# Mutating a nanobody against RecX

The target is the bacterial regulatory protein RecX: MARIMELGYLDDAEYTLRRARLLAERGYGDFSIESSLEGLGLPAQMIYDALMKIREEFAEENRIAMLMEKRDGTNRQKMIRFLAGRGFPFDKILNVMGGDD

The starting nanobody, numbered sequentially along its chain: QVQLQESGGGLVQAGGSLRLSCTYSGQTSNILLLGWFRQAPGKERETVATILVSDDLTQYADAVKGRFTISRDNAKDTVYLEMNSLKPEDTAVYYCASVSWTPSRGVYYNWGQGTQVTVSS

All structures and changes in binding described here are computed predictions, not measurements.

## CDR3 and CDR2 at the target's helices

Predicted affinity goes up in the first trial, V99I. This CDR3 side chain trades target L94 for D91 as the pose shifts, and binder L33 and F37 also reach D91. The extra methyl group may help by reseating the binder. This variant becomes the reference, the best design so far, on which the next trial builds.

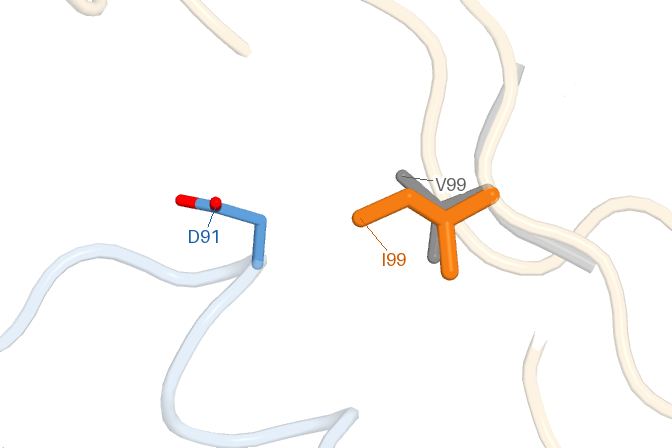
V99I near target D91, with the old binder laid onto the new pose (old side chain gray, new one orange, target residues blue). Here and below, any dashes link polar atoms that lie close in one sampled model; only those that persist from model to model count as bonds in the text.

In the next trial, L52P is predicted to weaken binding greatly. The CDR2 leucine rests against target F90, whereas the proline variant cannot be placed reliably. Proline shortens the side chain and restricts the backbone, and either could be costly.

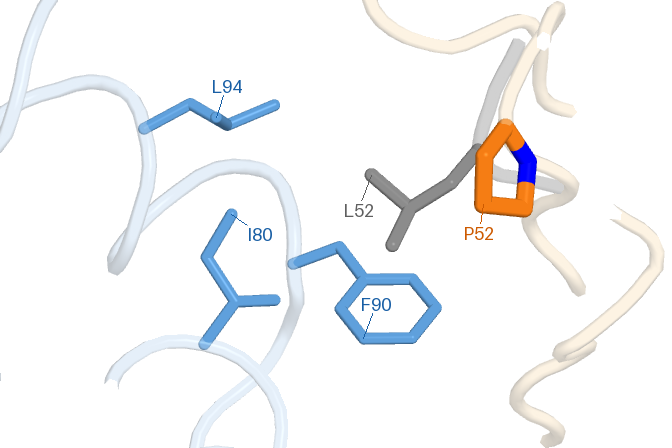
L52P laid onto the earlier pose, near target I80, F90 and L94.

For W101Q+S104V+Y108R, all in CDR3, predicted binding improves. The tryptophan lies against target G98 and G99, while the glutamine meets G99 and D100 and hydrogen-bonds to D100's backbone. Binder R105 gains a backbone hydrogen bond with target G99 and a salt bridge with D101. Positions 104 and 108 make no lasting contact. A more polar loop plausibly suits this acidic tail, though no mutation can be credited alone. All three enter the reference.

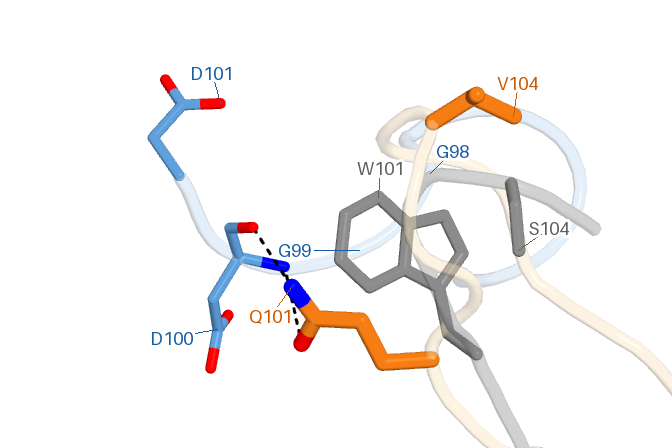
W101Q and S104V beside target G98, G99, D100 and D101.

## CDR1 and the patch around target F90

Against the reference, L32N+L33F is predicted to make a far poorer binder. In CDR1, L32 only grazes the target, while L33 sits against target F90, D91 and L94. The variant has no dependable pose. A rigid ring may crowd that patch, but the asparagine could also be responsible.

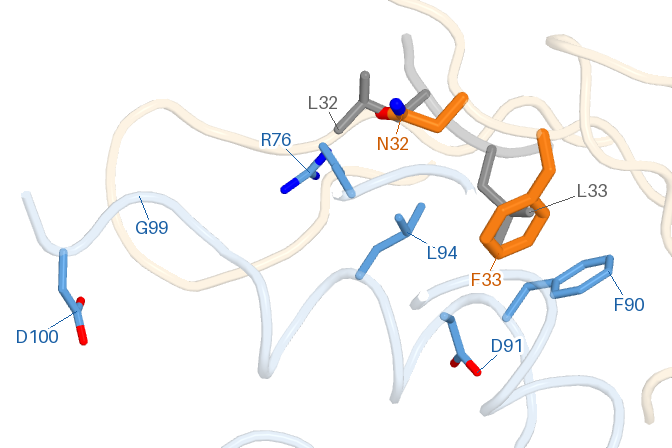
L32N and L33F near target R76, F90, D91 and L94.

If the binder carries L33V, it is expected to bind less strongly. Valine keeps target F90 and L94 but loses D91, and binder L32 replaces I99 against L94. The shorter side chain probably fills the patch less well.

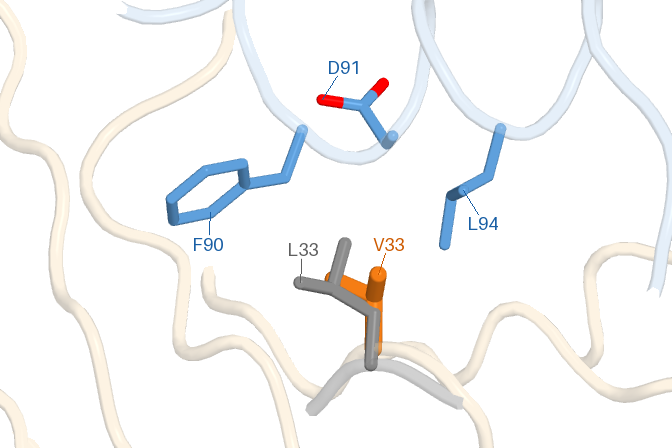
L33V beside target F90, D91 and L94.

## The loops facing target R76, Q77 and the tail

With G106K, predicted binding comes out weaker. The CDR3 glycine skims target G99, and the lysine only brushes R76 and the tail, forming no salt bridge. The pose shifts, taking binder L33 and F37 off target D91. The loop may need glycine's flexibility.

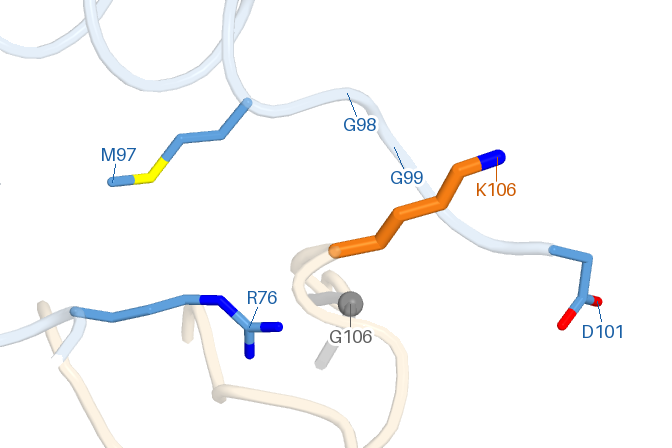
G106K near target R76, M97, G98, G99 and D101, with the old binder laid onto the new pose.

Predicted affinity for S54G+R105L goes down. CDR2 position 54 stays at the fringe of target Q77. In CDR3, leucine gives up the arginine's bonds to target G99 and D101 for glancing contact with R76 and M97, and the pose moves. Losing the charge pair is a plausible cause, though untested alone.

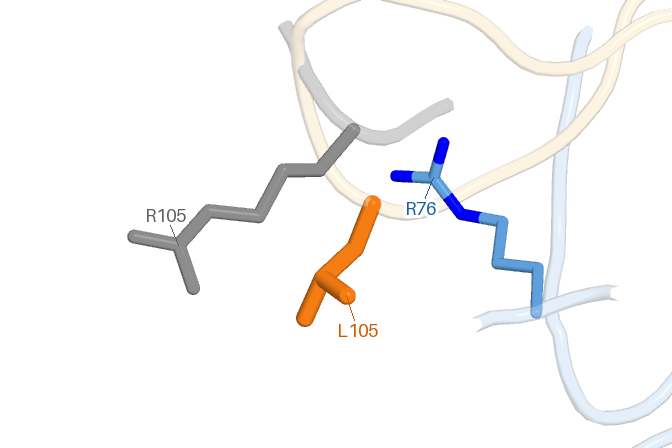
R105L near target R76, with the old binder laid onto the new pose.

The next trial, L32E+S54R+L57W, is predicted to weaken binding. Yet the glutamate forms a salt bridge with target R76, the arginine meets Q77, and the CDR2 tryptophan adds R81 and A84 to the leucine's contact with F90. Elsewhere, binder Y109 loses a hydrogen bond to target D91, and binder D62 nears the like-charged target E34. These costs may outweigh the local gains.

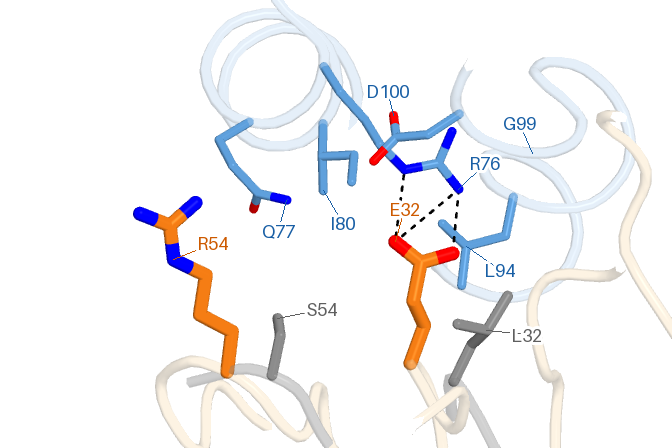
L32E and S54R near target R76, Q77, I80 and L94.

As for I31M, predicted binding is essentially unaffected, and the reference stays. The CDR1 isoleucine has no lasting contact, and methionine merely grazes target Q77. The pose shifts here too, so movement alone need not be harmful.

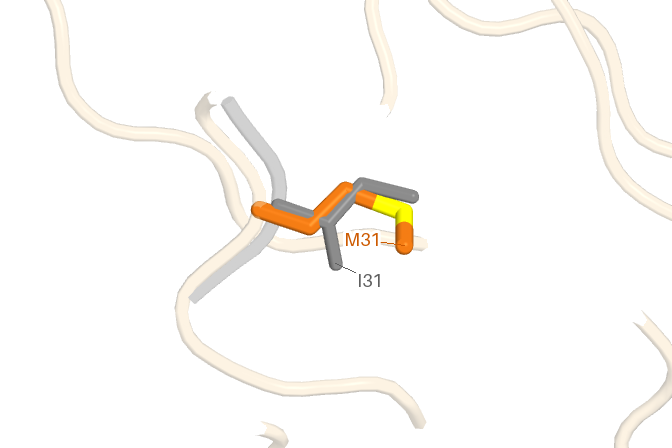
I31M, with the old binder laid onto the new pose and no target residue close enough to draw.

## Hydrophobic contacts in the three loops

Compared with the reference, L52D is predicted to give a much poorer binder. Leucine's contact with target F90 gives way to an uncertain pose. Aspartate is short and costly to strip of water, which probably makes it a bad neighbor for an aromatic ring.

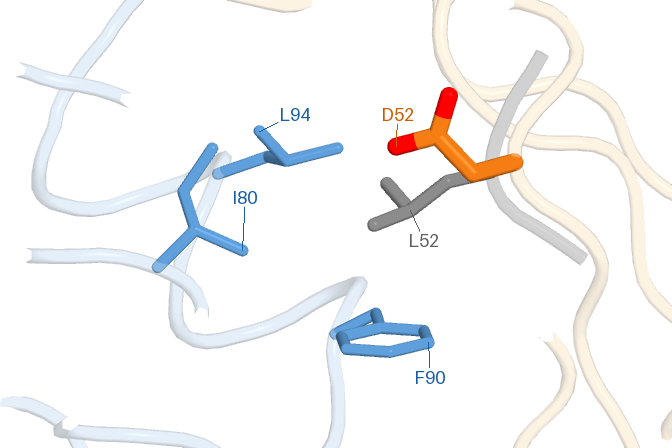
L52D laid onto the earlier pose, near target I80, F90 and L94.

Given L52M+V107L, the binder is expected to hold the target less strongly. The methionine keeps target F90 and adds Q77, I80 and R81. In a shifted pose, CDR3 position 107 trades target N95 and G98 for L94 and G99. Both residues remain hydrophobic, and their contacts do not explain the decline.

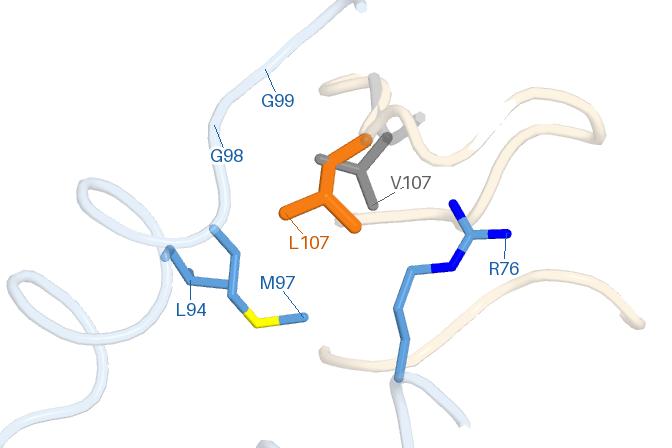
V107L near target R76, L94, M97, G98 and G99, with the old binder laid onto the new pose.

With L33M, modelled binding is weaker than for the reference. Methionine touches the same target F90, D91 and L94, but binder Q101 and R105 lose their hydrogen bonds to the tail's backbone as Y109 gains one to D91. Together with valine, this suggests that leucine's shape matters beyond its hydrophobicity.

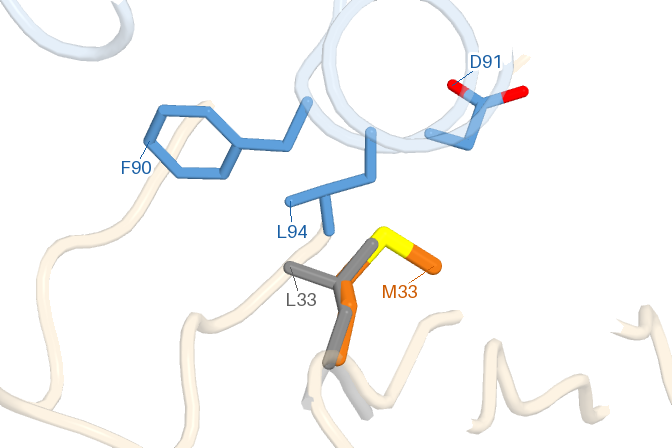
L33M beside target F90, D91 and L94.

## CDR3 and its neighbors in CDR1 and CDR2

Predicted affinity for Q101F falls sharply. Phenylalanine cannot make a side-chain hydrogen bond. It leaves the glutamine's partners, target G99 and D100, and lies against R76 in a shifted pose. Since the earlier gain included replacing a tryptophan here, the position appears to prefer a polar residue to an aromatic one.

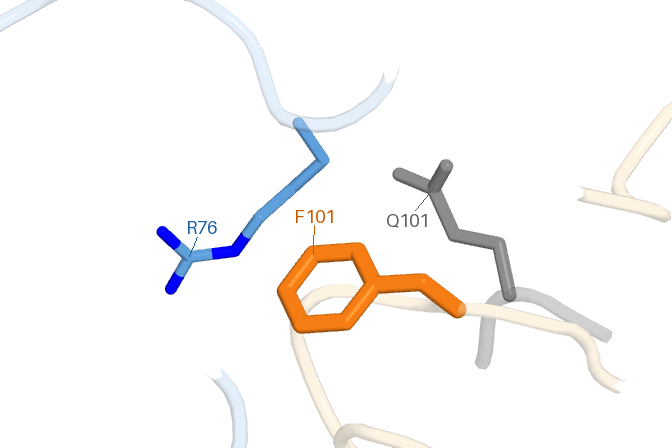
Q101F near target R76, with the old binder laid onto the new pose.

In the following trial, L33I+V107T is predicted to weaken binding severely. L33 covers the target's F90 patch and V107 meets target N95 and G98, but the variant finds no convincing pose. Isoleucine branches closer to the backbone and threonine adds polarity, so either might disturb the fit.

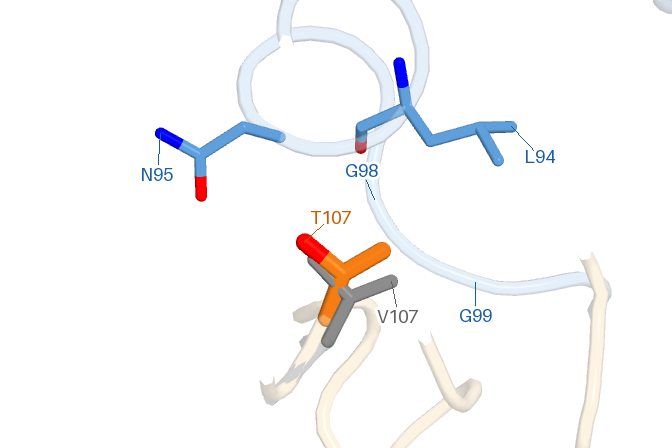
V107T laid onto the earlier pose, near target L94, N95, G98 and G99.

## The face over target F90

For L33W+T50V+S54T, predicted binding suffers badly. The tryptophan keeps target F90 but exchanges D91 and L94 for I80 and A84. In CDR2, the valine settles against F90, which the original threonine only skims, and position 54 remains peripheral. Tryptophan's bulk may drive the accompanying change of pose, though it is not tested alone.

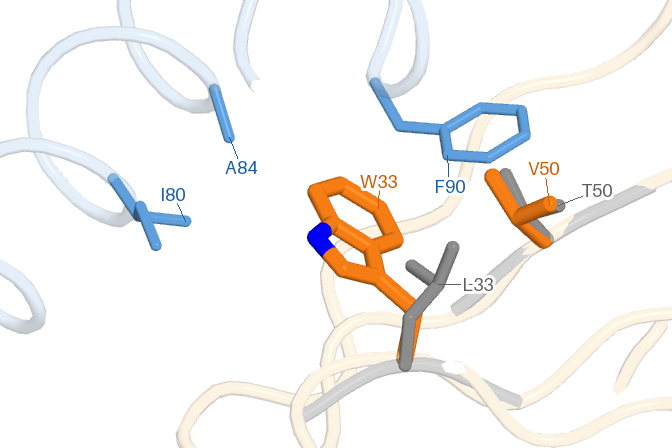
L33W and T50V near target I80, A84 and F90, with the old binder laid onto the new pose.

Against the reference, N30D+T50H is predicted to make a better binder. CDR1 position 30 has no lasting contact before or after, while histidine turns a glancing touch on target F90 into close packing. The pose shifts, bringing binder L32 onto target Q77 and I80, and L33 from D91 to I80. Ring-to-ring contact is an appealing explanation, but the aspartate may contribute. Both mutations enter the reference.

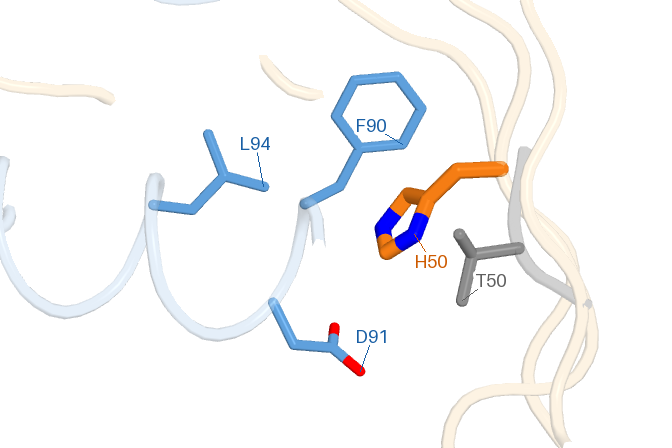
T50H beside target F90, D91 and L94.

## CDR2 beside target R81

If the binder takes D55R+V107L, it is expected to bind far less strongly. The CDR2 aspartate forms a salt bridge with target R81, whereas arginine only brushes G85. Position 107 loses target L94 and a backbone hydrogen bond with G98, moving to R76, Q77 and I80 as the pose changes. Charge reversal beside R81 probably hurts, but V107L appears in an earlier weaker variant too.

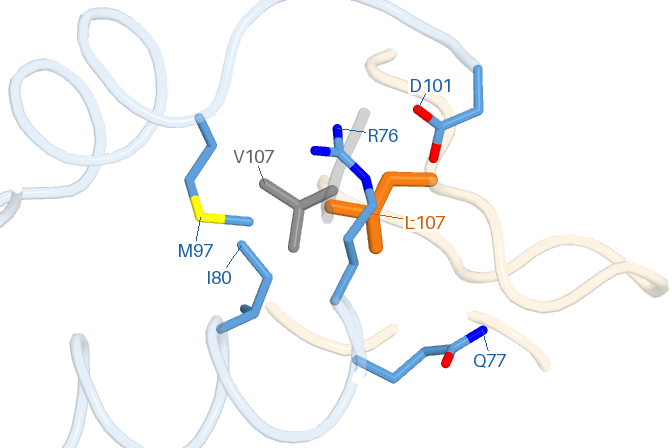
V107L near target R76, Q77, I80, M97 and D101, with the old binder laid onto the new pose.

With L57K, predicted binding comes out far weaker. The leucine lies against target R81 and F90, and the lysine variant has no trustworthy pose. A positive charge seems ill suited to a spot between an arginine and a hydrophobic ring.

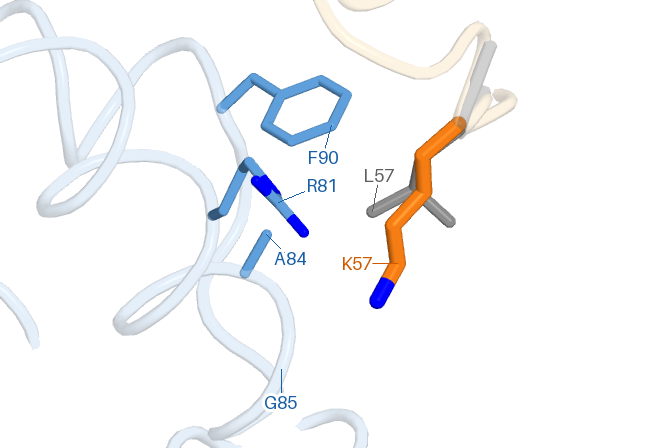
L57K near target R81, A84, G85 and F90.

## What RecX wants from a binder

The best design carries N30D+T50H+V99I+W101Q+S104V+Y108R and is predicted to bind far better than the start, with a confidently modelled interface.

Its sequence is: QVQLQESGGGLVQAGGSLRLSCTYSGQTSDILLLGWFRQAPGKERETVAHILVSDDLTQYADAVKGRFTISRDNAKDTVYLEMNSLKPEDTAVYYCASISQTPVRGVRYNWGQGTQVTVSS

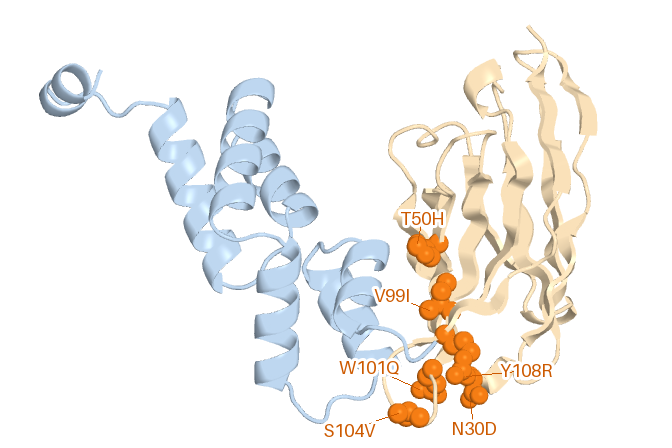
The final complex, with the target pale blue, the binder pale orange and side chains that differ from the start as orange spheres.

The predictions favor close cover of target F90, supplied by binder L33, H50, L57 and Q59, the last also hydrogen-bonding to the backbone of F88 and F90. Binder L32 and L33 cover target I80, while L33, I99 and V107 share L94. Leucine is preferred at 33, 52 and 57 among the variants tried, and isoleucine over valine at 99.

Around this core, the models favor polar partners. Binder D55 pairs with target R81, beside L52 and L57, and framework T47 hydrogen-bonds to target D91. CDR3 fares best with glutamine at 101 and glycine at 106. In the final pose, Q101 rests against target R76, and binder T102 and G106 make backbone hydrogen bonds to that arginine.

The predictions argue against reshaping L33, proline or aspartate at 52, phenylalanine at 101, and positive charge near target R81. Extra contacts alone do not ensure better predicted binding, so each mutation needs judging by its effect on the whole interface.